Mutating an antibody Fv against a Planctomycetota acylphosphatase

The target is acylphosphatase from Planctomycetota: MSETHPQSECQRVVVFYAGTVQGVGFRATTKRIAKNHAVTGWVRNEDDGRVQLQTQGNTQAVDGFLGEIASTLAHRIETMTKQAAPVQQDESDFSIQRKLWMQKWSN

The starting Fv, numbered sequentially along each chain: VH: EVQLVESGGGLVQPGGSLRLSCAASEFLFDFYRLSWVRQAPGKGLEWVSVIIFFEYTFYADSVKGRFTISRDNSKNTLYLQMNSLRAEDTGVYYCARLRARKSGYWGQGTLVTVSS VL: DIQMTQSPSSLSASVGDRVTITCQASQDIGNFLNWYQQKPGKAPKLLIFDANKLQTGVPSRFSASGSGTDFTFTISSLQPEDIATYYCHQASSATLTFGQGTRLEIK

Structure prediction before any mutation:
């Protein structure tokens, strides 16, 4: 759906969170927060103990989403990195992801 | 080891402005929280503001809309711009890295006095 | 948002005494509570983090316990150098509120 408003530029970011971020409800909290913002993407645990977030939307939505994560989960996050990424076409929701090879072991 | 040094305090009339600076001896742009905490004479500690990752900023209700926290990574410096100052803003202002594991670095403070 | 109520507001004790200070949070903050010591004219010093973990270099006579809303800080055998004001500090949210402080004096 097209918007004629000049502020509707879409961006995607890849974010890594380190700290006490796995096994503490981080991914679930991130998904809940995503409902408050016009963003799509996913959040996943990494084998190295980090959490990866990928998310996209207009600049205001992405900044708002990341800011609410920072506010809500500040007590868990020791470090964060953020990188730009190409926008994904046909992404319509925000989900919790697992690496493919580990899907048979989770639950 | 990180050392933090505040400056920019002084005497100012109500409604005036001041900018506080906090210089670090080492790198400030890591991913830890950088905060301002104040203490009125003879009173307890009061958190004022924090800047977290990529300049996400949060403020105590008592200063919201009047104070602005910022950082300049090229100068390794944290700032607090204080506008519309009131008598209750009087106190020693500390910059601090709070909630860092194995660390809790504080400066020595700079005195701000708001008096007519 | 989160209020921290600290008791007592002042305390007088003898060298060698066991000293106990309590802190209550207005809502569940898990274990995200710190204890600070502040001596007159000095910046605060972190003693305890994550409710019960001793900061590096802090003497073992200092300890703390608690979770949720009720927290306790203890000095097992008071020393003259422990004259200070002690603060609890919640780190559960971005609003990093402190208790009112407990001024500790030696008889």
């Amino acid at each position: 759906m097209s918007e004629t408003h000049p502020q509707s530029e879409c961006q995607r970011v890849v974010v890594f969170y380190a700290g006490t971020v796995q096994g503490v409800g981080f991914r679930a909290t991130t998904k809940r927060i995503a409902k408050n913002h016009a963003v799509t993407g996913w959040v996943r645990n990494e084998d190295d103990g980090r959490v990866q977030l990928q998310t996209q939307g207009n600049t205001q939505a992405v900044d708002g989403f990341l800011g609410e994560i920072a506010s809500t989960l500040a007590h868990r996050i020791e470090t964060m990195t953020k990188q730009a990424a190409p926008v994904q076409q046909d992404e319509s929701d925000f989900s919790i992801q697992r690496k493919l090879w580990m899907q048979k072991w989770s639950n | 080891e990180v050392q933090l040094v505040e400056s920019g305090g002084g005497l100012v009339q109500p409604g005036g402005s001041l900018r506080l600076s906090c210089a670090a001896s080492e790198f400030l742009f890591d991913f830890y929280r950088l905060s301002w905490v104040r203490q009125a004479p003879g009173k307890g500690l009061e958190w004022v503001s924090v800047i977290i990752f990529f300049e996400y900023t949060f403020y105590a209700d008592s200063v919201k809309g009047r104070f602005t926290i910022s950082r300049d990574n090229s100068k390794n410096t944290l700032y607090l711009q204080m506008n519309s100052l009131r008598a209750e803003d009087t106190g020693v202002y500390y910059c601090a890295r709070l909630r860092a594991r194995k660390s809790g670095y504080w400066g020595q403070g700079t005195l701000v006095t708001v008096s007519s | 948002d989160i209020q921290m109520t600290q008791s007592p507001s002042s305390l007088s004790a003898s060298v060698g005494d066991r000293v106990t200070i309590t802190c209550q949070a207005s809502q569940d903050i898990g274990n995200f509570l710190n204890w600070y010591q502040q001596k007159p004219g000095k910046a605060p010093k972190l003693l305890i983090f994550d409710a019960n973990k001793l900061q590096t270099g802090v003497p073992s006579r200092f300890s703390a316990s608690g979770s949720g809303t009720d927290f306790t800080f203890t000095i097992s055998s008071l020393q003259p150098e422990d004259i200070a004001t002690y603060y609890c500090h919640q780190a559960s949210s971005a609003t990093l509120t402190f208790g009112q402080g407990t001024r500790l004096e030696i008889k």

All structures and changes in binding here are computed predictions, and none has been confirmed by measurement.

Round 1 mutates heavy-chain Tyr56 to Lys and light-chain Ala91 to Val. Tyr56 rests against target Leu66, Gly67, Ala70 and Met80, while Ala91 grazes target His75. As a result of the pair, predicted affinity falls, so the starting design remains the baseline. The variant has no reliable pose to interpret. Putting a charge on that greasy patch is a plausible cost, but Val91 could also contribute.

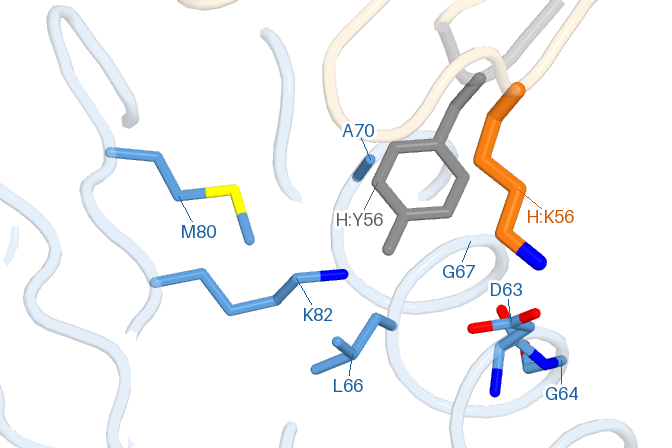
Heavy-chain Tyr56 to Lys, overlaid on the earlier pose near target Leu66, Ala70 and Met80, with the old side chain gray, the new one orange and target residues blue. Here and below, any dashes link polar atoms that lie close in one sampled model; the text goes by what most predictions agree on, which may be fewer bonds.

Round 2 changes heavy-chain Tyr56, on that same patch, to Phe. Here the mutation raises predicted binding and enters the baseline. Phe56 touches the same target residues, so the likely explanation is that the ring does the work and this nonpolar surface has little use for a hydroxyl.

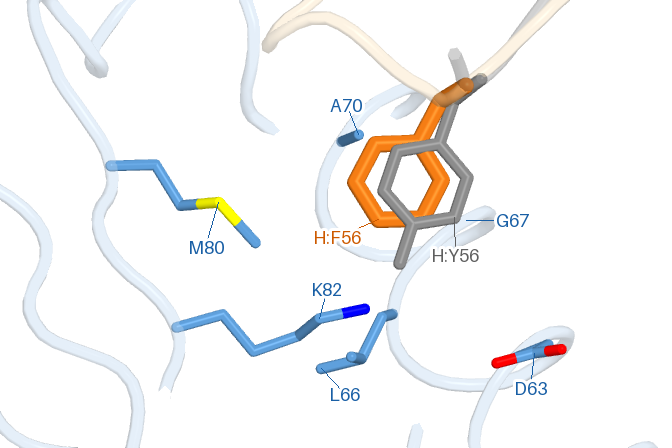
Heavy-chain Tyr56 to Phe beside target Leu66, Gly67, Ala70 and Met80.

Round 3 takes heavy-chain Tyr32 to Arg and heavy-chain Ala100 to Leu. Tyr32 only brushes target Glu78, and Ala100 has no consistent contact. The pair appears to improve binding in the model, and both are kept. Arg32 now lies against target Thr79, and Leu100 reaches target His75. Each long side chain seems to cover previously underused surface, though their contributions can't be separated.

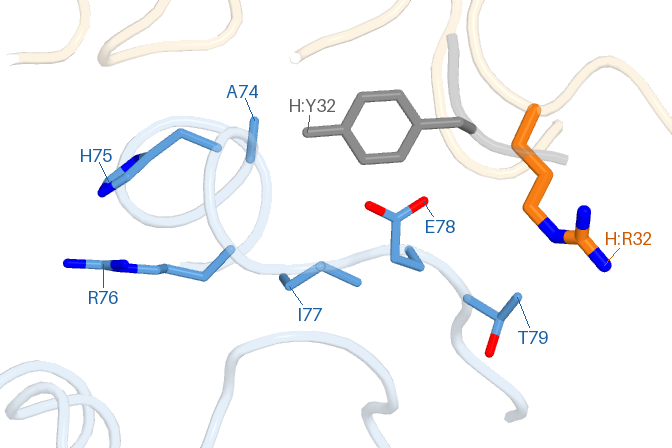
Heavy-chain Tyr32 to Arg near target Glu78 and Thr79.

Round 4 mutates heavy-chain Arg33 to Lys and heavy-chain Phe53 to Gly. Arg33 hydrogen-bonds to the backbone of target Ala74 and Ile77, and Phe53 sits on target Ala70, Ile77 and Met80. The computed verdict is improved binding, and both join the baseline.

Lys33 keeps those hydrogen bonds and adds packing and a backbone-to-backbone bond with target Glu78, while Gly53 just skims Met80. Heavy-chain Phe31 gains a backbone bond with Met80 and contact with target Thr81, and heavy-chain Ile52 meets Ala74, although light-chain Ala94 lets go of target Ser71. Perhaps shedding bulk lets CDR-H1 settle along the target's strand, which outweighs the lost ring. Neither mutation is tested alone.

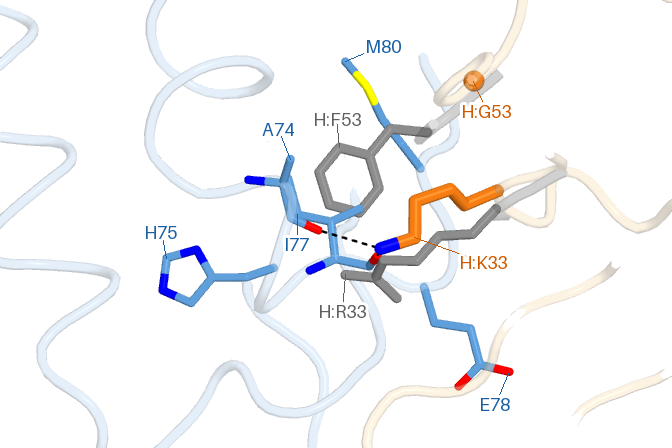
Heavy-chain Arg33 to Lys and Phe53 to Gly near target Ala74, Ile77, Glu78 and Met80, with the old binder overlaid on the new pose.

Round 5 tries heavy-chain Phe31 to Tyr and heavy-chain Arg32 to Lys. Phe31 has its backbone bond to target Met80 and leans on Thr81, while Arg32 now only grazes target Glu78 and Thr79. Carrying both, the Fv is predicted to bind about as well as the baseline, which stands. The contacts are unchanged, as you might expect from conservative swaps.

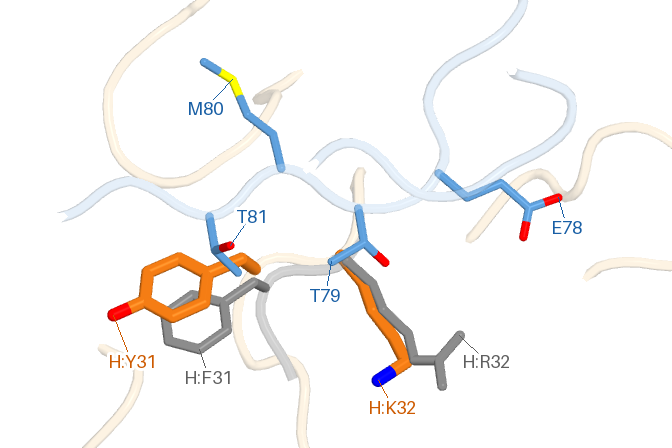
Heavy-chain Phe31 to Tyr and Arg32 to Lys along target Glu78 through Thr81.

Round 6 tests heavy-chain Phe31 to Tyr alone, at the same site by target Met80 and Thr81. Its predicted binding is judged equivalent to the baseline's, so Phe stays. Both contacts survive, suggesting that the hydroxyl is tolerated but adds nothing.

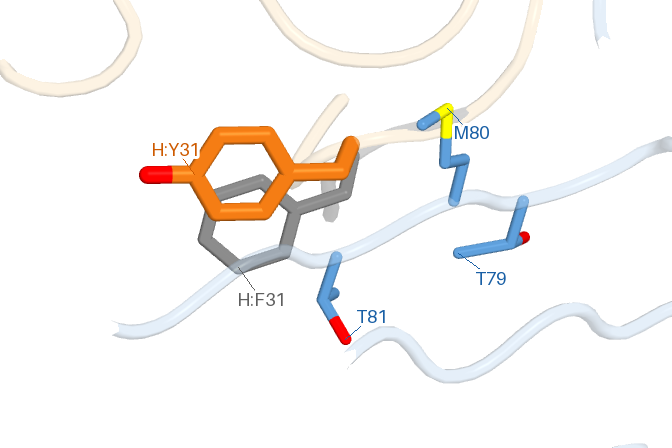
Heavy-chain Phe31 to Tyr beside target Thr79, Met80 and Thr81.

Round 7 changes heavy-chain Ile52, which nestles against target Ala74 and Met80, to Met. As a result, predicted affinity drops sharply, and the mutation is discarded. Met52 touches target Ala70, Ala74 and Ile77 but leaves Met80. Heavy-chain Phe31 also loses its backbone bond to Met80, and heavy-chain Lys33 its packing on target Glu78. The longer side chain probably fits poorly and disturbs the neighboring loop.

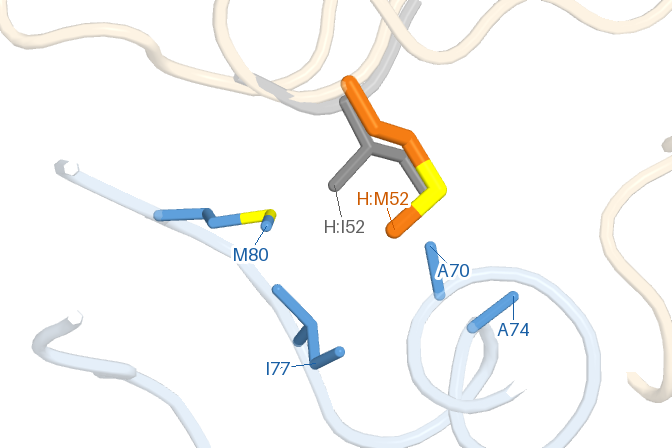
Heavy-chain Ile52 to Met among target Ala70, Ala74, Ile77 and Met80.

Round 8 combines heavy-chain Phe31 to Leu with heavy-chain Phe56 to Gln. Phe31 lies along target Met80 and Thr81, and Phe56 covers target Leu66, Gly67, Ala70 and Met80. Here the mutations lower predicted binding, and neither is kept. Leu31 holds Thr81 without the backbone bond, and Gln56 retains only Ala70 and Met80. Heavy-chain Ile52 shifts from Met80 to target Ile77, while heavy-chain Lys33 and Leu100 lose some packing. A polar residue at 56 looks like a poor match, though Leu31 may share the blame.

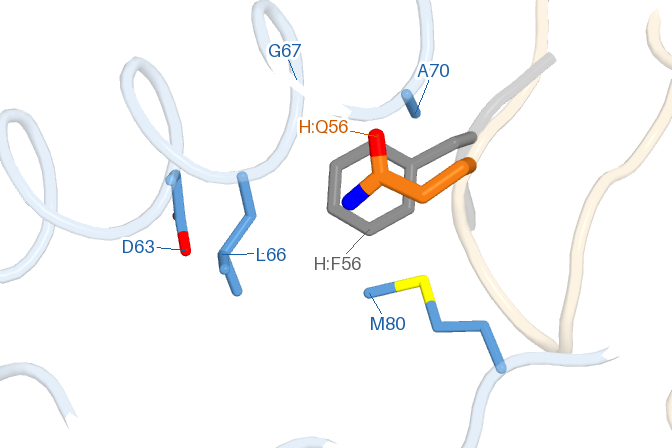
Heavy-chain Phe56 to Gln near target Leu66, Gly67, Ala70 and Met80.

Round 9 pairs heavy-chain Phe31 to Tyr with light-chain Ser93 to Gly. Phe31 is still at target Met80 and Thr81, and Ser93 brushes target Ala74. The combination appears to strengthen modelled binding and becomes the baseline. Tyr31 keeps Thr81 but loses the backbone bond. Gly93 lightly touches target Ser71, Ala74 and His75, and light-chain Ala94 regains Ser71. Since Tyr31 alone was neutral, Gly93 is the likelier cause, perhaps by letting CDR-L3 lie closer to the helix.

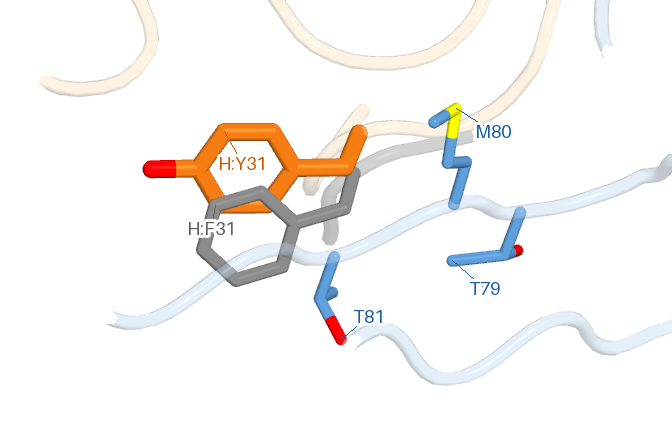
Heavy-chain Phe31 to Tyr next to target Thr79, Met80 and Thr81.

Round 10 mutates heavy-chain Gly53 to Asn and light-chain Phe32 to Met. Gly53 skims target Met80, and Phe32 rests on target His75 and Arg76. The predicted verdict is reduced binding, so the baseline holds. Asn53 hydrogen-bonds to the Met80 backbone, Met32 keeps both partners, and the light-chain Gly93 backbone gains a bond to His75. These contacts don't explain the loss. Crowding at 53 is possible, as is the loss of a ring that suits flat His and Arg side chains.

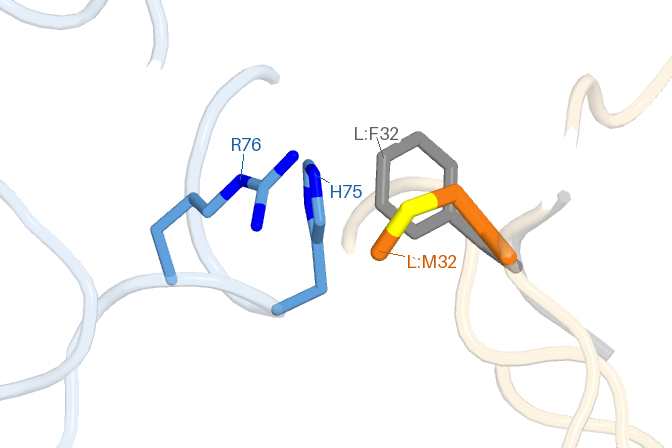
Light-chain Phe32 to Met beside target His75 and Arg76.

Round 11 takes heavy-chain Phe58 to Ile and heavy-chain Leu100 to Phe. Phe58 lies on target Ala70 and Ser71, and Leu100 now touches target Gly19, Thr20, His75 and Arg76. Carrying these, the Fv is expected to be a much weaker binder, and both are dropped. Ile58 makes no stable contact, and Phe100 trades Leu's partners for target Glu78. Vacating both sites probably outweighs any relief from heavy-chain Arg101 moving away from the like-charged Arg76.

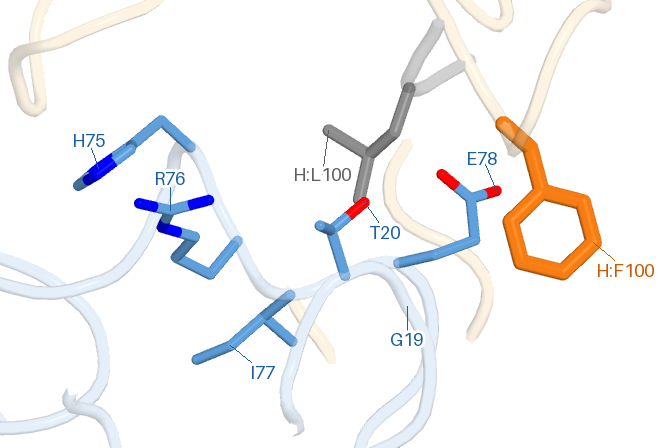
Heavy-chain Leu100 to Phe near target Gly19, Thr20, His75, Arg76 and Glu78.

Round 12 changes heavy-chain Tyr31 to Thr and heavy-chain Ile52 to Leu. Tyr31 leans on target Thr81, and Ile52 on target Ala74 and Met80. The variant's computed binding is judged worse, and the baseline is unchanged. Thr31 touches Met80 and Thr81 and bonds to the Met80 backbone, while heavy-chain Arg32 settles on target Thr79. Leu52 keeps Met80 but exchanges Ala74 for target Ala70 and Ile77, which Met52 also reached. That hints that Ile's shape matters, although losing the ring at 31 could also hurt.

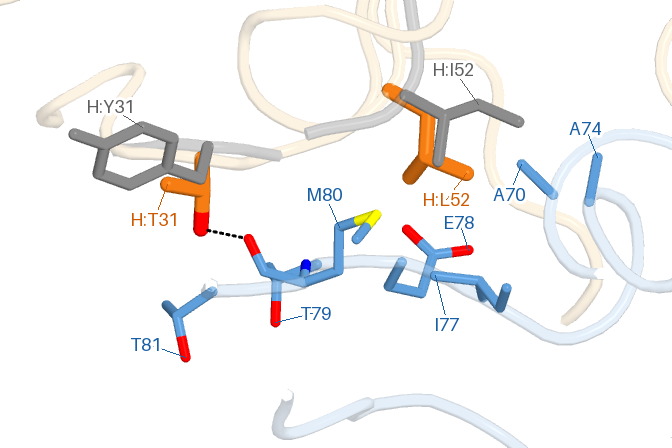
Heavy-chain Ile52 to Leu and Tyr31 to Thr near target Ala70, Ala74, Ile77, Met80 and Thr81.

Round 13 mutates heavy-chain Leu34, which has no lasting target contact, to Met. Predicted affinity is neither gained nor lost as a result, and Leu stays. Met34 doesn't engage the target either, which probably explains the indifference.

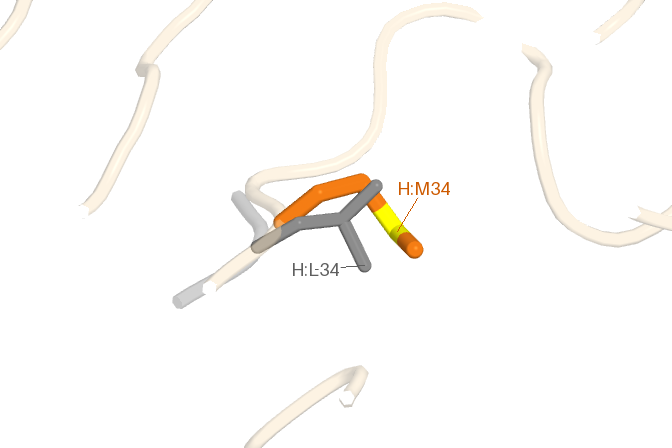
Heavy-chain Leu34 to Met, with no target residue close enough to draw.

Round 14 combines heavy-chain Phe58 to Ile with light-chain Ser92 to Thr. Phe58 covers target Ala70 and Ser71, and the Ser92 backbone hydrogen-bonds to target His75. Here the pair lowers predicted binding a great deal and is set aside. Thr92 preserves the bond, but Ile58 reaches only Ser71. Heavy-chain Ile52 picks up target Ile77, and heavy-chain Arg101 again leaves target Arg76. Ile58 is common to this large loss and that of round 11, so the missing ring is the main suspect, though it is never tested alone.

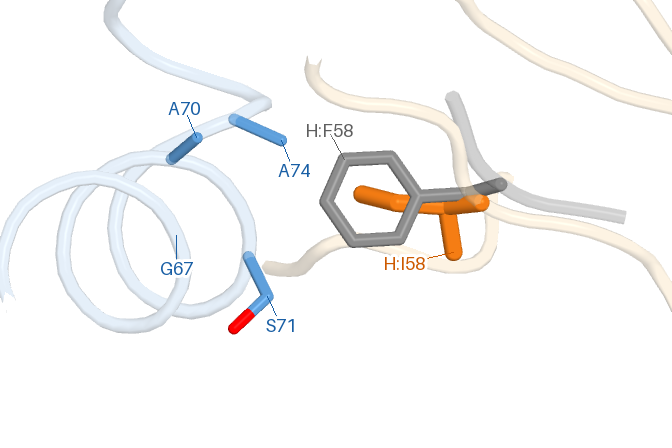
Heavy-chain Phe58 to Ile near target Ala70, Ser71 and Ala74.

Round 15 tries heavy-chain Arg97 to Lys and light-chain Gly93 back to Ser. Arg97 grazes target Glu78, and Gly93 brushes target Ser71, Ala74 and His75. The pair appears to impair modelled binding and is not kept. Lys97 forms a salt bridge with Glu78, but Ser93 and light-chain Ala94 both lose Ser71, and heavy-chain Leu100 loses target Arg76. This fits the idea that Gly93 helps CDR-L3 approach the helix, and the salt bridge seemingly doesn't compensate.

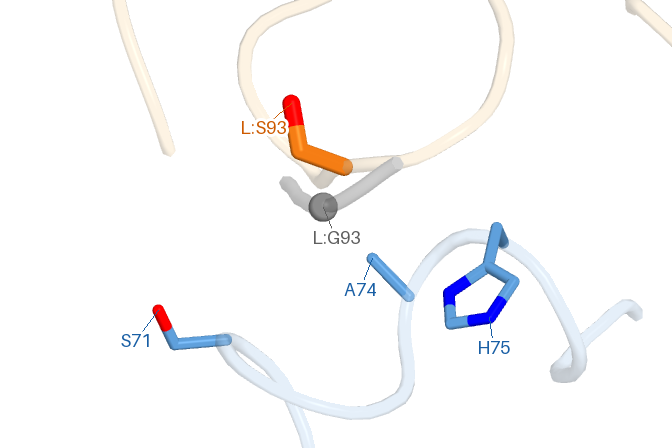
Light-chain Gly93 to Ser near target Ser71, Ala74 and His75.

Round 16 mutates heavy-chain Arg99 to Pro and light-chain Ala91 to Leu. The old residues make only glancing contact, with target Glu78 and His75 respectively. The computed verdict is essentially unchanged binding, so the baseline stays. Pro99 has no regular contact, and Leu91 still just brushes His75. Heavy-chain Leu100 loses target Thr20 and Arg76, but heavy-chain Arg101 moves away from Arg76, so small costs and benefits may cancel.

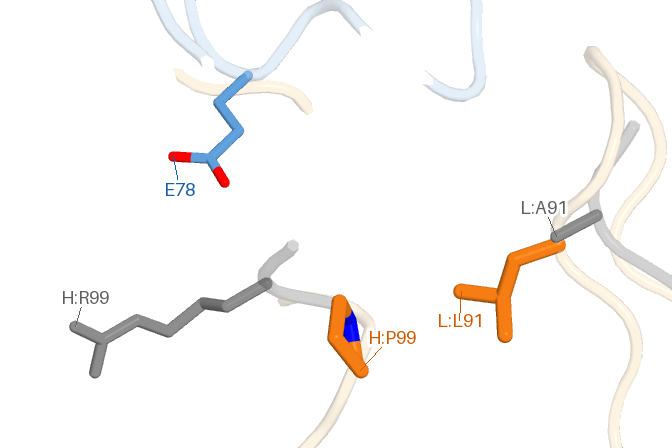
Light-chain Ala91 to Leu and heavy-chain Arg99 to Pro, with target Glu78.

The best design is therefore the one from round 9, predicted to bind far better than the start and with a confidently modelled interface. It carries heavy-chain Tyr31, Arg32, Lys33, Gly53, Phe56 and Leu100, plus light-chain Gly93.

Its sequence is: VH: EVQLVESGGGLVQPGGSLRLSCAASEFLFDYRKLSWVRQAPGKGLEWVSVIIGFEFTFYADSVKGRFTISRDNSKNTLYLQMNSLRAEDTGVYYCARLRLRKSGYWGQGTLVTVSS VL: DIQMTQSPSSLSASVGDRVTITCQASQDIGNFLNWYQQKPGKAPKLLIFDANKLQTGVPSRFSASGSGTDFTFTISSLQPEDIATYYCHQASGATLTFGQGTRLEIK

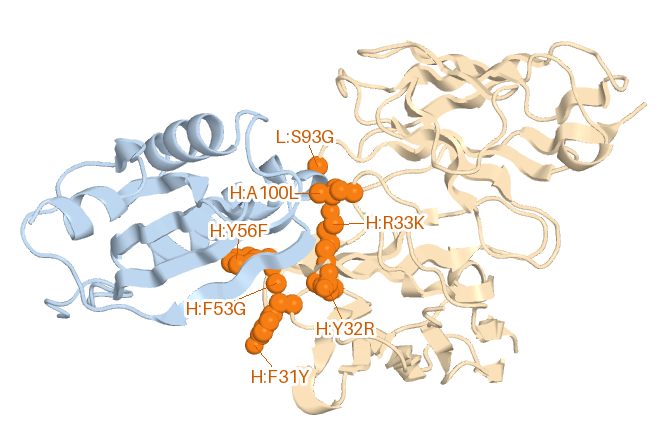
The final complex, with the target pale blue, the binder pale orange and side chains that differ from the start as orange spheres.

For this target, the predictions favor well-fitting nonpolar side chains along the helix and the adjoining strand. On the heavy chain, that means Phe56 over target Leu66, Gly67, Ala70 and Met80, Phe58 on Ala70 and Ser71, Ile52 against Ala74 and Met80, and Leu100 by Gly19, Thr20, His75 and Arg76. Either Phe or Tyr at heavy-chain 31 serves on target Thr81. Heavy-chain Lys33 anchors to the target backbone at Ala74, Ile77 and Glu78, and heavy-chain Glu55 forms a salt bridge with target Lys82, though it also lies near Asp63.

On the light chain, the favored design has Phe32 against target His75 and Arg76, the Ser92 backbone bonded to His75, and Ala94 on Ser71. Glycine at light-chain 93 and heavy-chain 53 seems to allow a close approach.

The predictions argue against polar or charged residues at heavy-chain 56, losing the ring at 58 and reshaping Ile52, though much of that evidence comes from paired mutations. They also caution against giving up good packing for an extra hydrogen bond or salt bridge, since several variants gain one and are still predicted to bind worse.